# Fitting a nanobody to a helix and loop of an Edwardsiella DNA breaking-rejoining protein

The site on this Edwardsiella DNA breaking-rejoining protein mixes aromatic rings, aliphatic side chains, charges and exposed backbone across a helix and the loop beyond it. A binder must displace water from the nonpolar surface while supplying partners for any polar groups it buries.

Target sequence: MPEYFAFFIKAKKQSGQQDMLFCCQADSVRVAYSQLYRALTASALHLDDYFTPRRTPLPIGIKLPAEGKLDRAFCRRYHLVGDRWLKRPRPVC

Starting nanobody: QVQLVESGGGLVQAGGSLRLSCAASRRLNPDSVMAWFRQAPGKEREFVAKIVWSSGSTTYGDSVKGRFTISRDKGKNTVYLQMDSLKPEDTAVYYCAAIDFDITEDSMSFKTYWGQGTQVTVSS

Here is the predicted structure of the unmutated complex.
Amino acid sequence: MPEYFAFFIKAKKQSGQQDMLFCCQADSVRVAYSQLYRALTASALHLDDYFTPRRTPLPIGIKLPAEGKLDRAFCRRYHLVGDRWLKRPRPVC
Amino acid sequence: QVQLVESGGGLVQAGGSLRLSCAASRRLNPDSVMAWFRQAPGKEREFVAKIVWSSGSTTYGDSVKGRFTISRDKGKNTVYLQMDSLKPEDTAVYYCAAIDFDITEDSMSFKTYWGQGTQVTVSS
Repeated sequence: MPEYFAFFIKAKKQSGQQDMLFCCQADSVRVAYSQLYRALTASALHLDDYFTPRRTPLPIGIKLPAEGKLDRAFCRRYHLVGDRWLKRPRPVC
Repeated sequence: QVQLVESGGGLVQAGGSLRLSCAASRRLNPDSVMAWFRQAPGKEREFVAKIVWSSGSTTYGDSVKGRFTISRDKGKNTVYLQMDSLKPEDTAVYYCAAIDFDITEDSMSFKTYWGQGTQVTVSS
């Protein structure tokens, strides 16, 4: 029975790149990592700009981004605090 | 842990061709990806081409598609970039990269090794 997996790909601070989330369905975590590998190797990304992917809890109560894609829009709106995805605060003085 | 040595750069007239080589110091893992990037003065490093070591599957940047060809010789641990129909805007330092993936039953990591770069200059 397939499970949902989420992986957080954090950009190194000095890179100027945007963090990404990769979501997929797979029968195992190993198959999920194989899907992530294919997405990363098919991309034009400077992988040196990013930290090692981290498996994260699924966003609870939040619409998941499209499966099988390295998604930046989600990470512009949400950030991971402990084990929970939270909406980013808007900067206000 | 992996040393990369680039060669084949130089000066060439527009419309000409060059072939870059990049030799790795050891046998690459099957999951490895070899890539070429380039950087012109005052610009960010730009993706040029990559090849998955085991399968030979290739990806190209839009600016070089149809003109550049990446290939590999697994026996020599070497990747090549054939550059045809060169334009002055192809002038840059070209960097070889090896992306070493380590995928286990329950984890993934990757590390990038860079060559020193080789200068390609295309005159009009």

All structures and outcomes here come from computed predictions and comparisons between them, not from measurement. Numbering is sequential along each chain and follows no antibody scheme.

At the start, the binder's third recognition loop, CDR3, lays Phe101, Ile103, Met108 and Phe110 across a target surface that includes Tyr37, Leu40 and Leu47. CDR1 and CDR2 add hydrogen bonds, and the framework meets target Ala44, His46 and Asp48. Each candidate modifies the working design, the best binder so far, and is compared with it.

## Lysine 50 to asparagine, methionine 108 to phenylalanine

The first candidate carries Asn50 and Phe108, and its predicted binding is stronger than that of the starting design. In CDR2, Asn50 keeps lysine's hydrogen bond to the target backbone at Thr41 but drops the one at Ser43. Phe108 retains methionine's contacts with target Tyr33, Leu36 and Tyr37 and extends to Leu40 and Pro53. The ring may fill this nonpolar patch better, though neither replacement is tested alone. Both are carried forward.

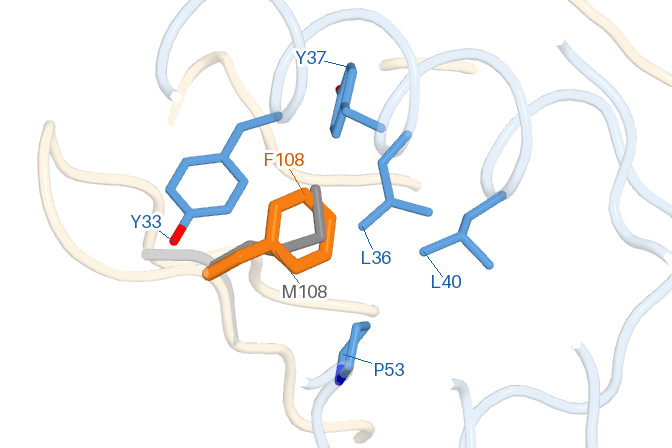
Methionine 108 to phenylalanine beside target Tyr33, Leu36, Tyr37, Leu40 and Pro53, with the old side chain gray, the new orange and target residues blue. Only one of the repeated predictions is pictured each time, with dashes for its possible hydrogen bonds; the discussion ignores those that don't recur across predictions.

## Phenylalanine 110 to tryptophan

With Trp110 installed, the nanobody is predicted to be a superior binder. Phe110 rests against target Leu47 and Pro53. Tryptophan also reaches Leu40, Tyr50, Phe51 and Thr52, and hydrogen-bonds to the Leu47 backbone. The indole probably suits this hollow because it combines a broad nonpolar face with an NH donor. It joins the working design.

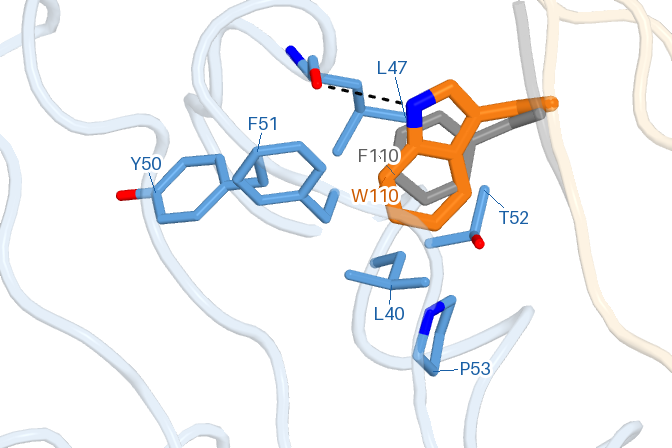
Phenylalanine 110 to tryptophan among target Leu40, Leu47 and Tyr50 through Pro53.

## Valine 52 to proline, threonine 104 to serine, serine 107 to glycine

In predicted binding, this triple candidate is improved. Before and after, position 52 in CDR2 only grazes target Tyr37 and Thr41, as positions 104 and 107 in CDR3 do Tyr33. Firmer contacts appear elsewhere: binder Val33 meets target Tyr37, binder Arg45 meets target His46, and binder Thr59 hydrogen-bonds to the target's Thr41 backbone. Proline and glycine alter backbone preferences, so the loops may settle differently. All three replacements are kept.

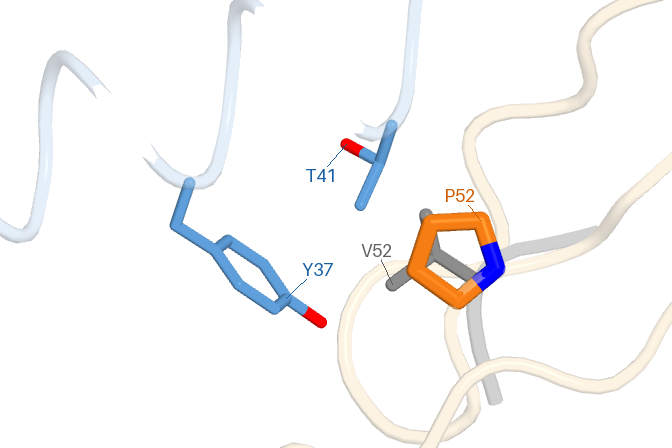
Valine 52 to proline near target Tyr37 and Thr41.

## Proline 52 to glycine, threonine 59 to methionine

When Gly52 and Met59 enter CDR2, predicted affinity falls sharply. Glycine makes no lasting target contact. Methionine spreads along target Ala42, Ser43 and Ala44 but forfeits threonine's hydrogen bond to Thr41. That loss, or a looser loop, may outweigh the added packing. The working design stands.

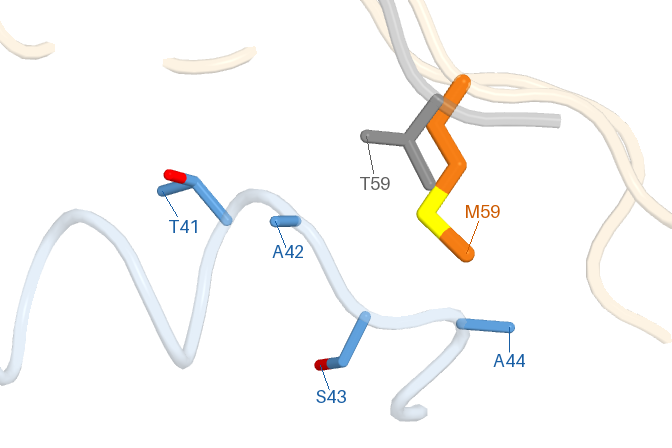
Threonine 59 to methionine beside target Thr41 through Ala44.

## Phenylalanine 108 to leucine, tryptophan 110 to glutamine

With Leu108 and Gln110, computed binding is greatly diminished. No reliable arrangement of the complex emerges, so the new contacts are unknown. The original rings both touch target Leu40 and Pro53, and removing them plausibly hollows out the nonpolar core. Neither replacement is kept.

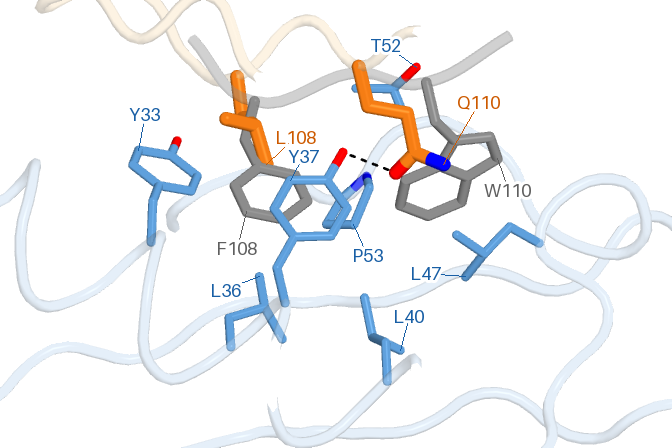
Phenylalanine 108 to leucine and tryptophan 110 to glutamine, with target Tyr37, Leu40, Leu47 and Pro53.

## Aspartate 31 to arginine

By the model's reckoning, the Arg31 candidate binds about as well as the working design. This CDR1 position hydrogen-bonds to target Tyr37 through its own backbone in both cases, which probably explains why reversing the charge matters so little. Asp31 stays.

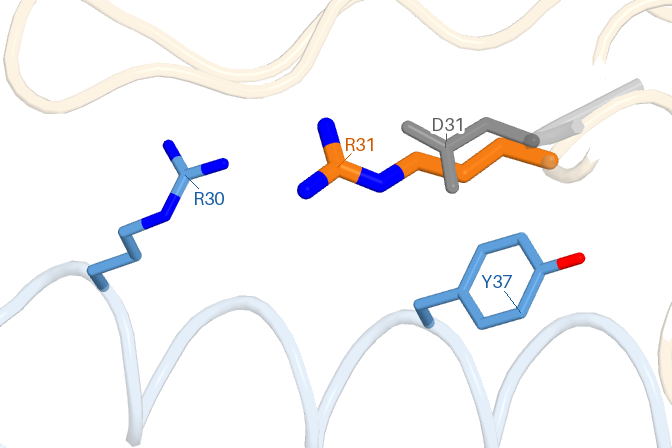
Aspartate 31 to arginine near target Arg30 and Tyr37.

## Phenylalanine 101 to methionine, serine 109 to leucine, tryptophan 110 to valine

For this CDR3 candidate, predicted binding is far weaker than that of the working design. The nanobody cannot be placed with confidence. Previously, Phe101 covers target Tyr37, Thr41 and Leu47, and Ser109 touches target Thr52. Losing the rings at 101 and 110 is a likely cause, although the replacements cannot be separated. All are dropped.

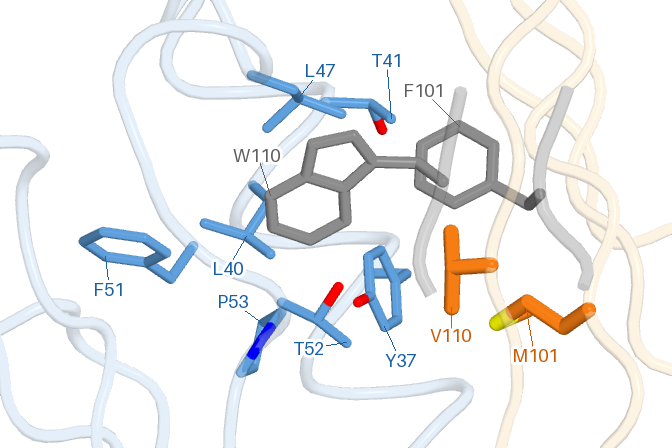
Tryptophan 110 to valine and phenylalanine 101 to methionine, with target Tyr37, Leu40, Thr41 and Leu47.

## Glycine 107 to valine, tryptophan 110 to threonine

With Val107 and Thr110 installed, the nanobody is expected to be a far inferior binder. Its position on the target is uncertain. Threonine seems too small to span target Leu40 to Pro53 as the indole does, and valine may strain the loop where glycine only brushes target Tyr33. The working design is retained.

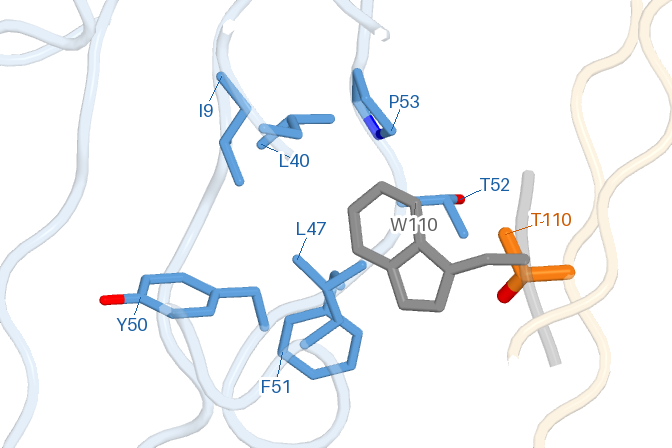
Tryptophan 110 to threonine, laid onto the earlier design's pose, with target Ile9, Leu40, Leu47 and Pro53.

## Phenylalanine 101 to tyrosine, glycine 107 to phenylalanine

In modelled binding, the candidate with Tyr101 and Phe107 is severely impaired. Tyr101 keeps target Tyr37 but loses Thr41 and Leu47, while Phe107, despite its bulk, still only skims target Tyr33. Binder Trp114 also parts from target His46. The added hydroxyl may be hard to bury, or the loop may need glycine's freedom. Both are set aside.

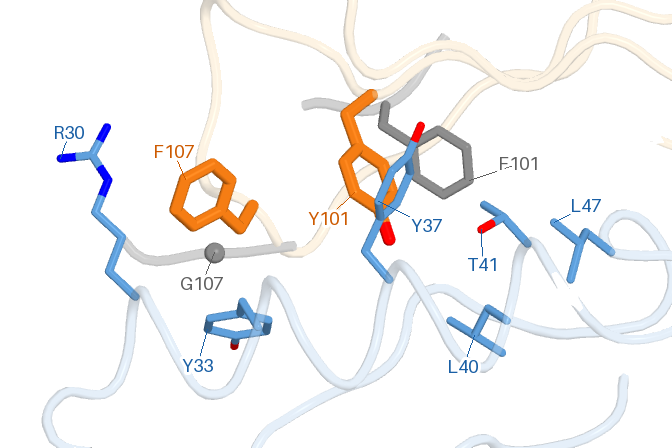
Phenylalanine 101 to tyrosine and glycine 107 to phenylalanine, with target Tyr33, Tyr37, Thr41 and Leu47.

## Asparagine 50 to glutamine, phenylalanine 108 to isoleucine, tryptophan 110 to phenylalanine

When these replacements enter the binder, computed affinity drops steeply. Gln50 adds a hydrogen bond to the target's Ser43 backbone. However, Ile108 loses target Leu36 and Leu40, and Phe110 retreats to target Leu47 and Pro53 without the indole's hydrogen bond. The polar gain apparently cannot offset a thinner core, and none is adopted.

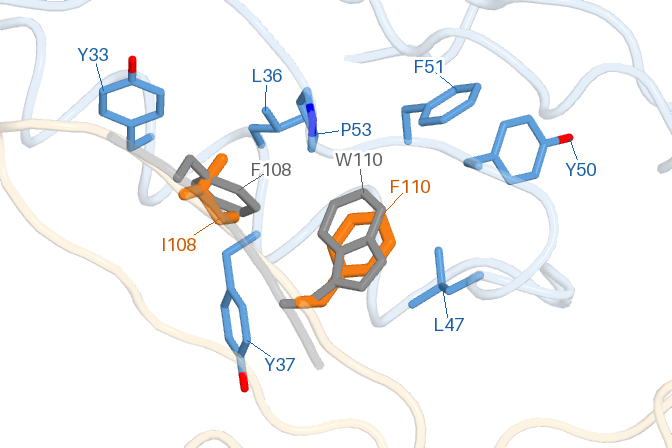
Tryptophan 110 to phenylalanine and phenylalanine 108 to isoleucine, with target Tyr33, Leu36, Leu47 and Pro53.

## Phenylalanine 108 to glutamine, serine 109 to leucine

With Gln108 and Leu109, predicted binding is much diminished. The modelled complex is too uncertain to read for contacts. An amide would plausibly pay to shed water near target Leu36 and Leu40, where phenylalanine sits, though the leucine replacement may contribute. Neither is kept.

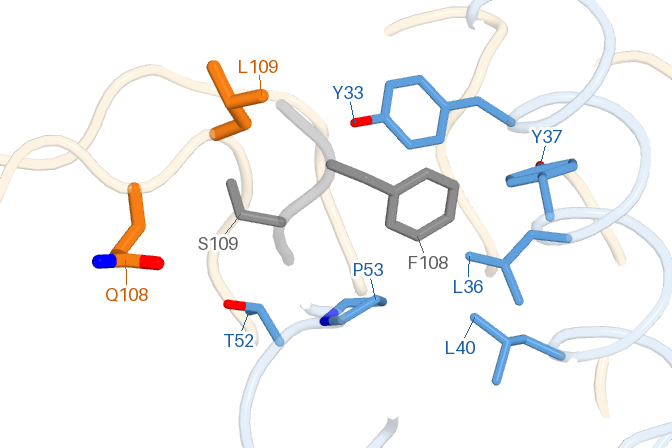
Phenylalanine 108 to glutamine and serine 109 to leucine, laid onto the earlier design's pose, with target Leu36, Leu40 and Thr52.

## Proline 52 to tyrosine, tryptophan 110 to tyrosine, threonine 112 to lysine

The model rates this candidate a far weaker binder than the working design. In CDR3, Thr112 hydrogen-bonds to target Asp48, and lysine might seem a natural partner for that acid. No dependable geometry supports such a pairing, however, or shows which replacement does the harm. All are discarded.

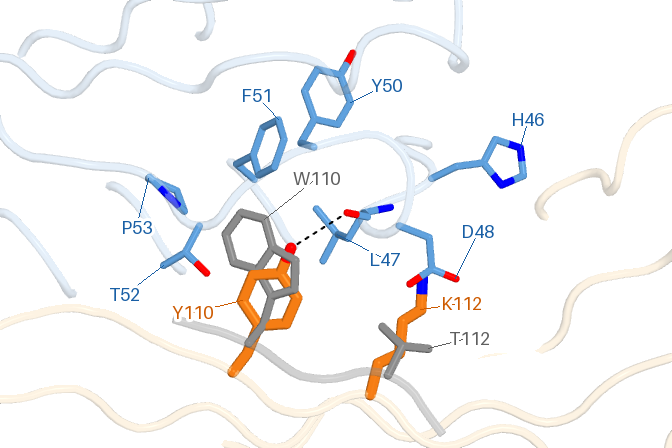
Tryptophan 110 to tyrosine and threonine 112 to lysine, with target Leu47, Asp48 and Pro53.

## Proline 52 to leucine, phenylalanine 108 to aspartate

This candidate carries Leu52 and Asp108, and its predicted binding is far weaker than the working design's. It finds no well-defined seat on the target. Pro52 is peripheral, whereas Phe108 lies among target tyrosines and leucines, so the cost of burying a carboxylate is a plausible cause. The working design stands.

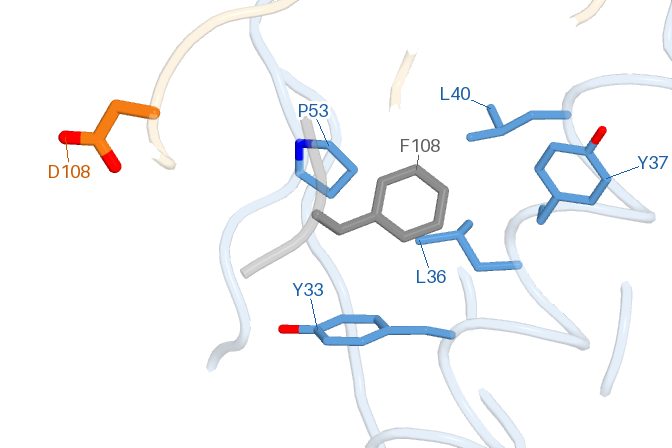
Phenylalanine 108 to aspartate, laid onto the earlier design's pose, with target Tyr33, Leu36, Tyr37 and Leu40.

## Isoleucine 103 to valine, tryptophan 110 to tyrosine

With Val103 and Tyr110 installed, the nanobody is predicted to be a much inferior binder. The shorter Val103 keeps target Tyr33 but loses Tyr37. Tyr110 hydrogen-bonds to the target backbone at Leu47 and Tyr50, yet its packing shrinks to Leu47 and Pro53. Lost nonpolar coverage again seems to outweigh a polar gain. Neither is adopted.

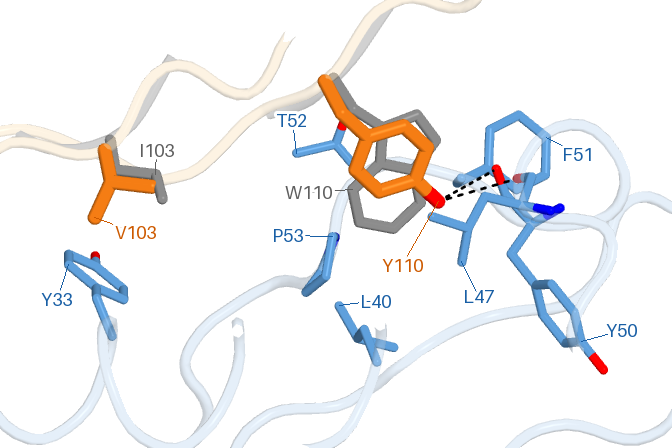
Tryptophan 110 to tyrosine and isoleucine 103 to valine, with target Tyr33, Leu47, Tyr50 and Pro53.

## Serine 32 to valine, phenylalanine 108 to methionine, threonine 112 to tyrosine

In predicted binding, this candidate is essentially unchanged. Position 32 in CDR1 still only brushes target Tyr37, and Met108 keeps phenylalanine's partners except target Leu40. Tyr112 lies against target His46, Leu47 and Asp48, trading the hydrogen bond with Asp48 for one with the Leu47 backbone. Binder Arg45, Ile99 and Glu105 lose some packing, so gains and losses may cancel. Nothing is carried forward.

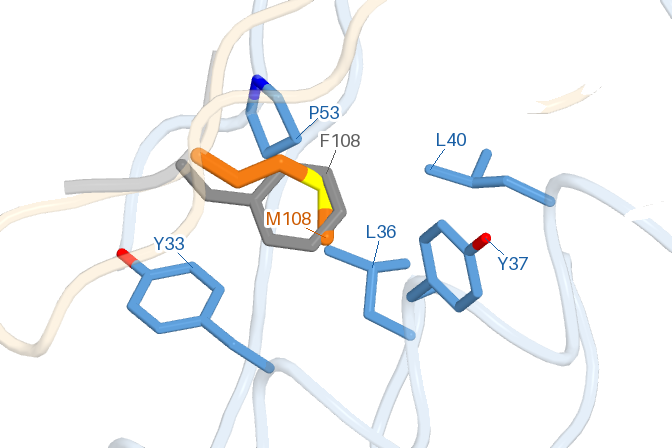
Phenylalanine 108 to methionine beside target Tyr33, Leu36, Tyr37, Leu40 and Pro53.

## Serine 104 to aspartate, threonine 112 to isoleucine

When Asp104 and Ile112 enter CDR3, expected affinity falls. Position 104 remains at the margin, near target Tyr33. Ile112 touches target Leu47 and Asp48 but cannot replace threonine's hydrogen bond to the acid, which may account for the decline. Both are dropped.

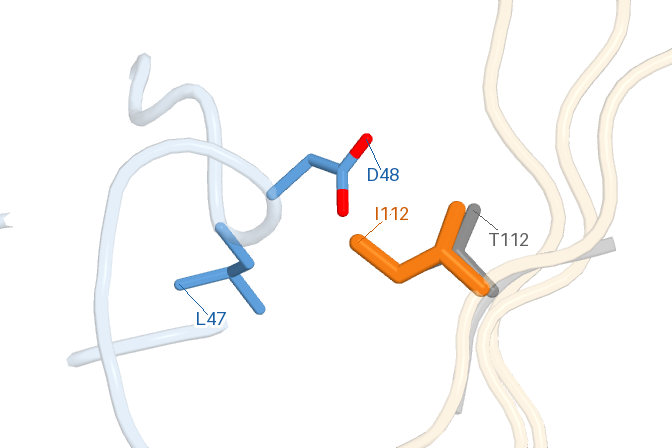
Threonine 112 to isoleucine beside target Leu47 and Asp48.

## Threonine 59 to proline, isoleucine 103 to valine

With Pro59 and Val103, modelled binding is greatly diminished. Proline keeps the contact with target Ala42 but has no donor for the Thr41 backbone. Binder positions 103 and 33 both lose target Tyr37. Either the missing hydrogen bond or the reduced packing could be responsible, and neither replacement is kept.

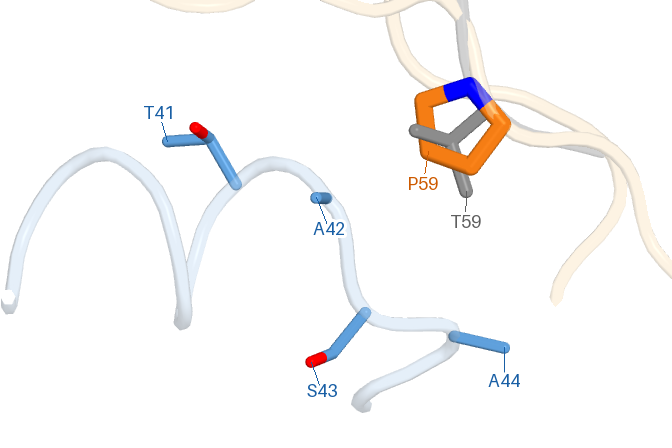
Threonine 59 to proline beside target Thr41 through Ala44.

## What the site asks of a binder

The best design is the third candidate, predicted to bind far better than the starting nanobody. It carries Asn50, Pro52, Ser104, Gly107, Phe108 and Trp110, and its interface is modelled with confidence.

Final sequence: QVQLVESGGGLVQAGGSLRLSCAASRRLNPDSVMAWFRQAPGKEREFVANIPWSSGSTTYGDSVKGRFTISRDKGKNTVYLQMDSLKPEDTAVYYCAAIDFDISEDGFSWKTYWGQGTQVTVSS

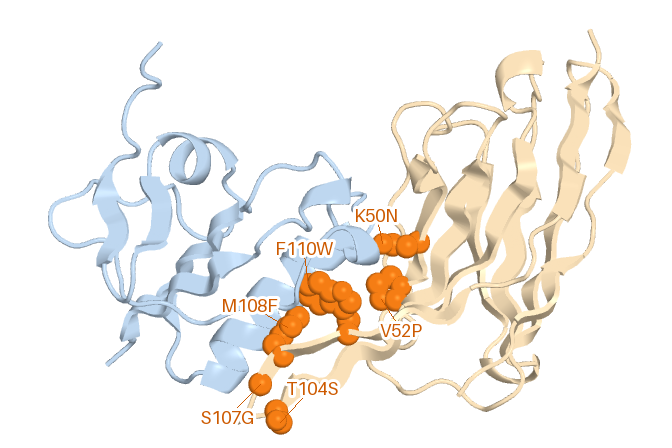
The final complex, with the target pale blue, the binder pale orange and side chains that differ from the start as orange spheres.

The predictions favor a large nonpolar CDR3 core. The clearest preference is tryptophan at binder position 110, which spans target Leu40 to Pro53 and hydrogen-bonds to the Leu47 backbone. Position 108 suits phenylalanine, with methionine tolerated in one combination, while binder Phe101 and Ile103 cover target Tyr37.

Around this core, the predictions favor hydrogen-bond donors: binder Asn50 and Thr59 toward the target's Thr41 backbone, and threonine, or perhaps tyrosine, at 112 toward target Asp48 or Leu47. Binder Pro52 and Gly107 may help shape the loops, and position 31 accepts either charge.

They disfavor smaller side chains at 110, branched aliphatic or polar ones at 108, shortening 103, and removing the donors at 59 or 112. Most of these cautions rest on combined replacements, so each position's share remains an inference.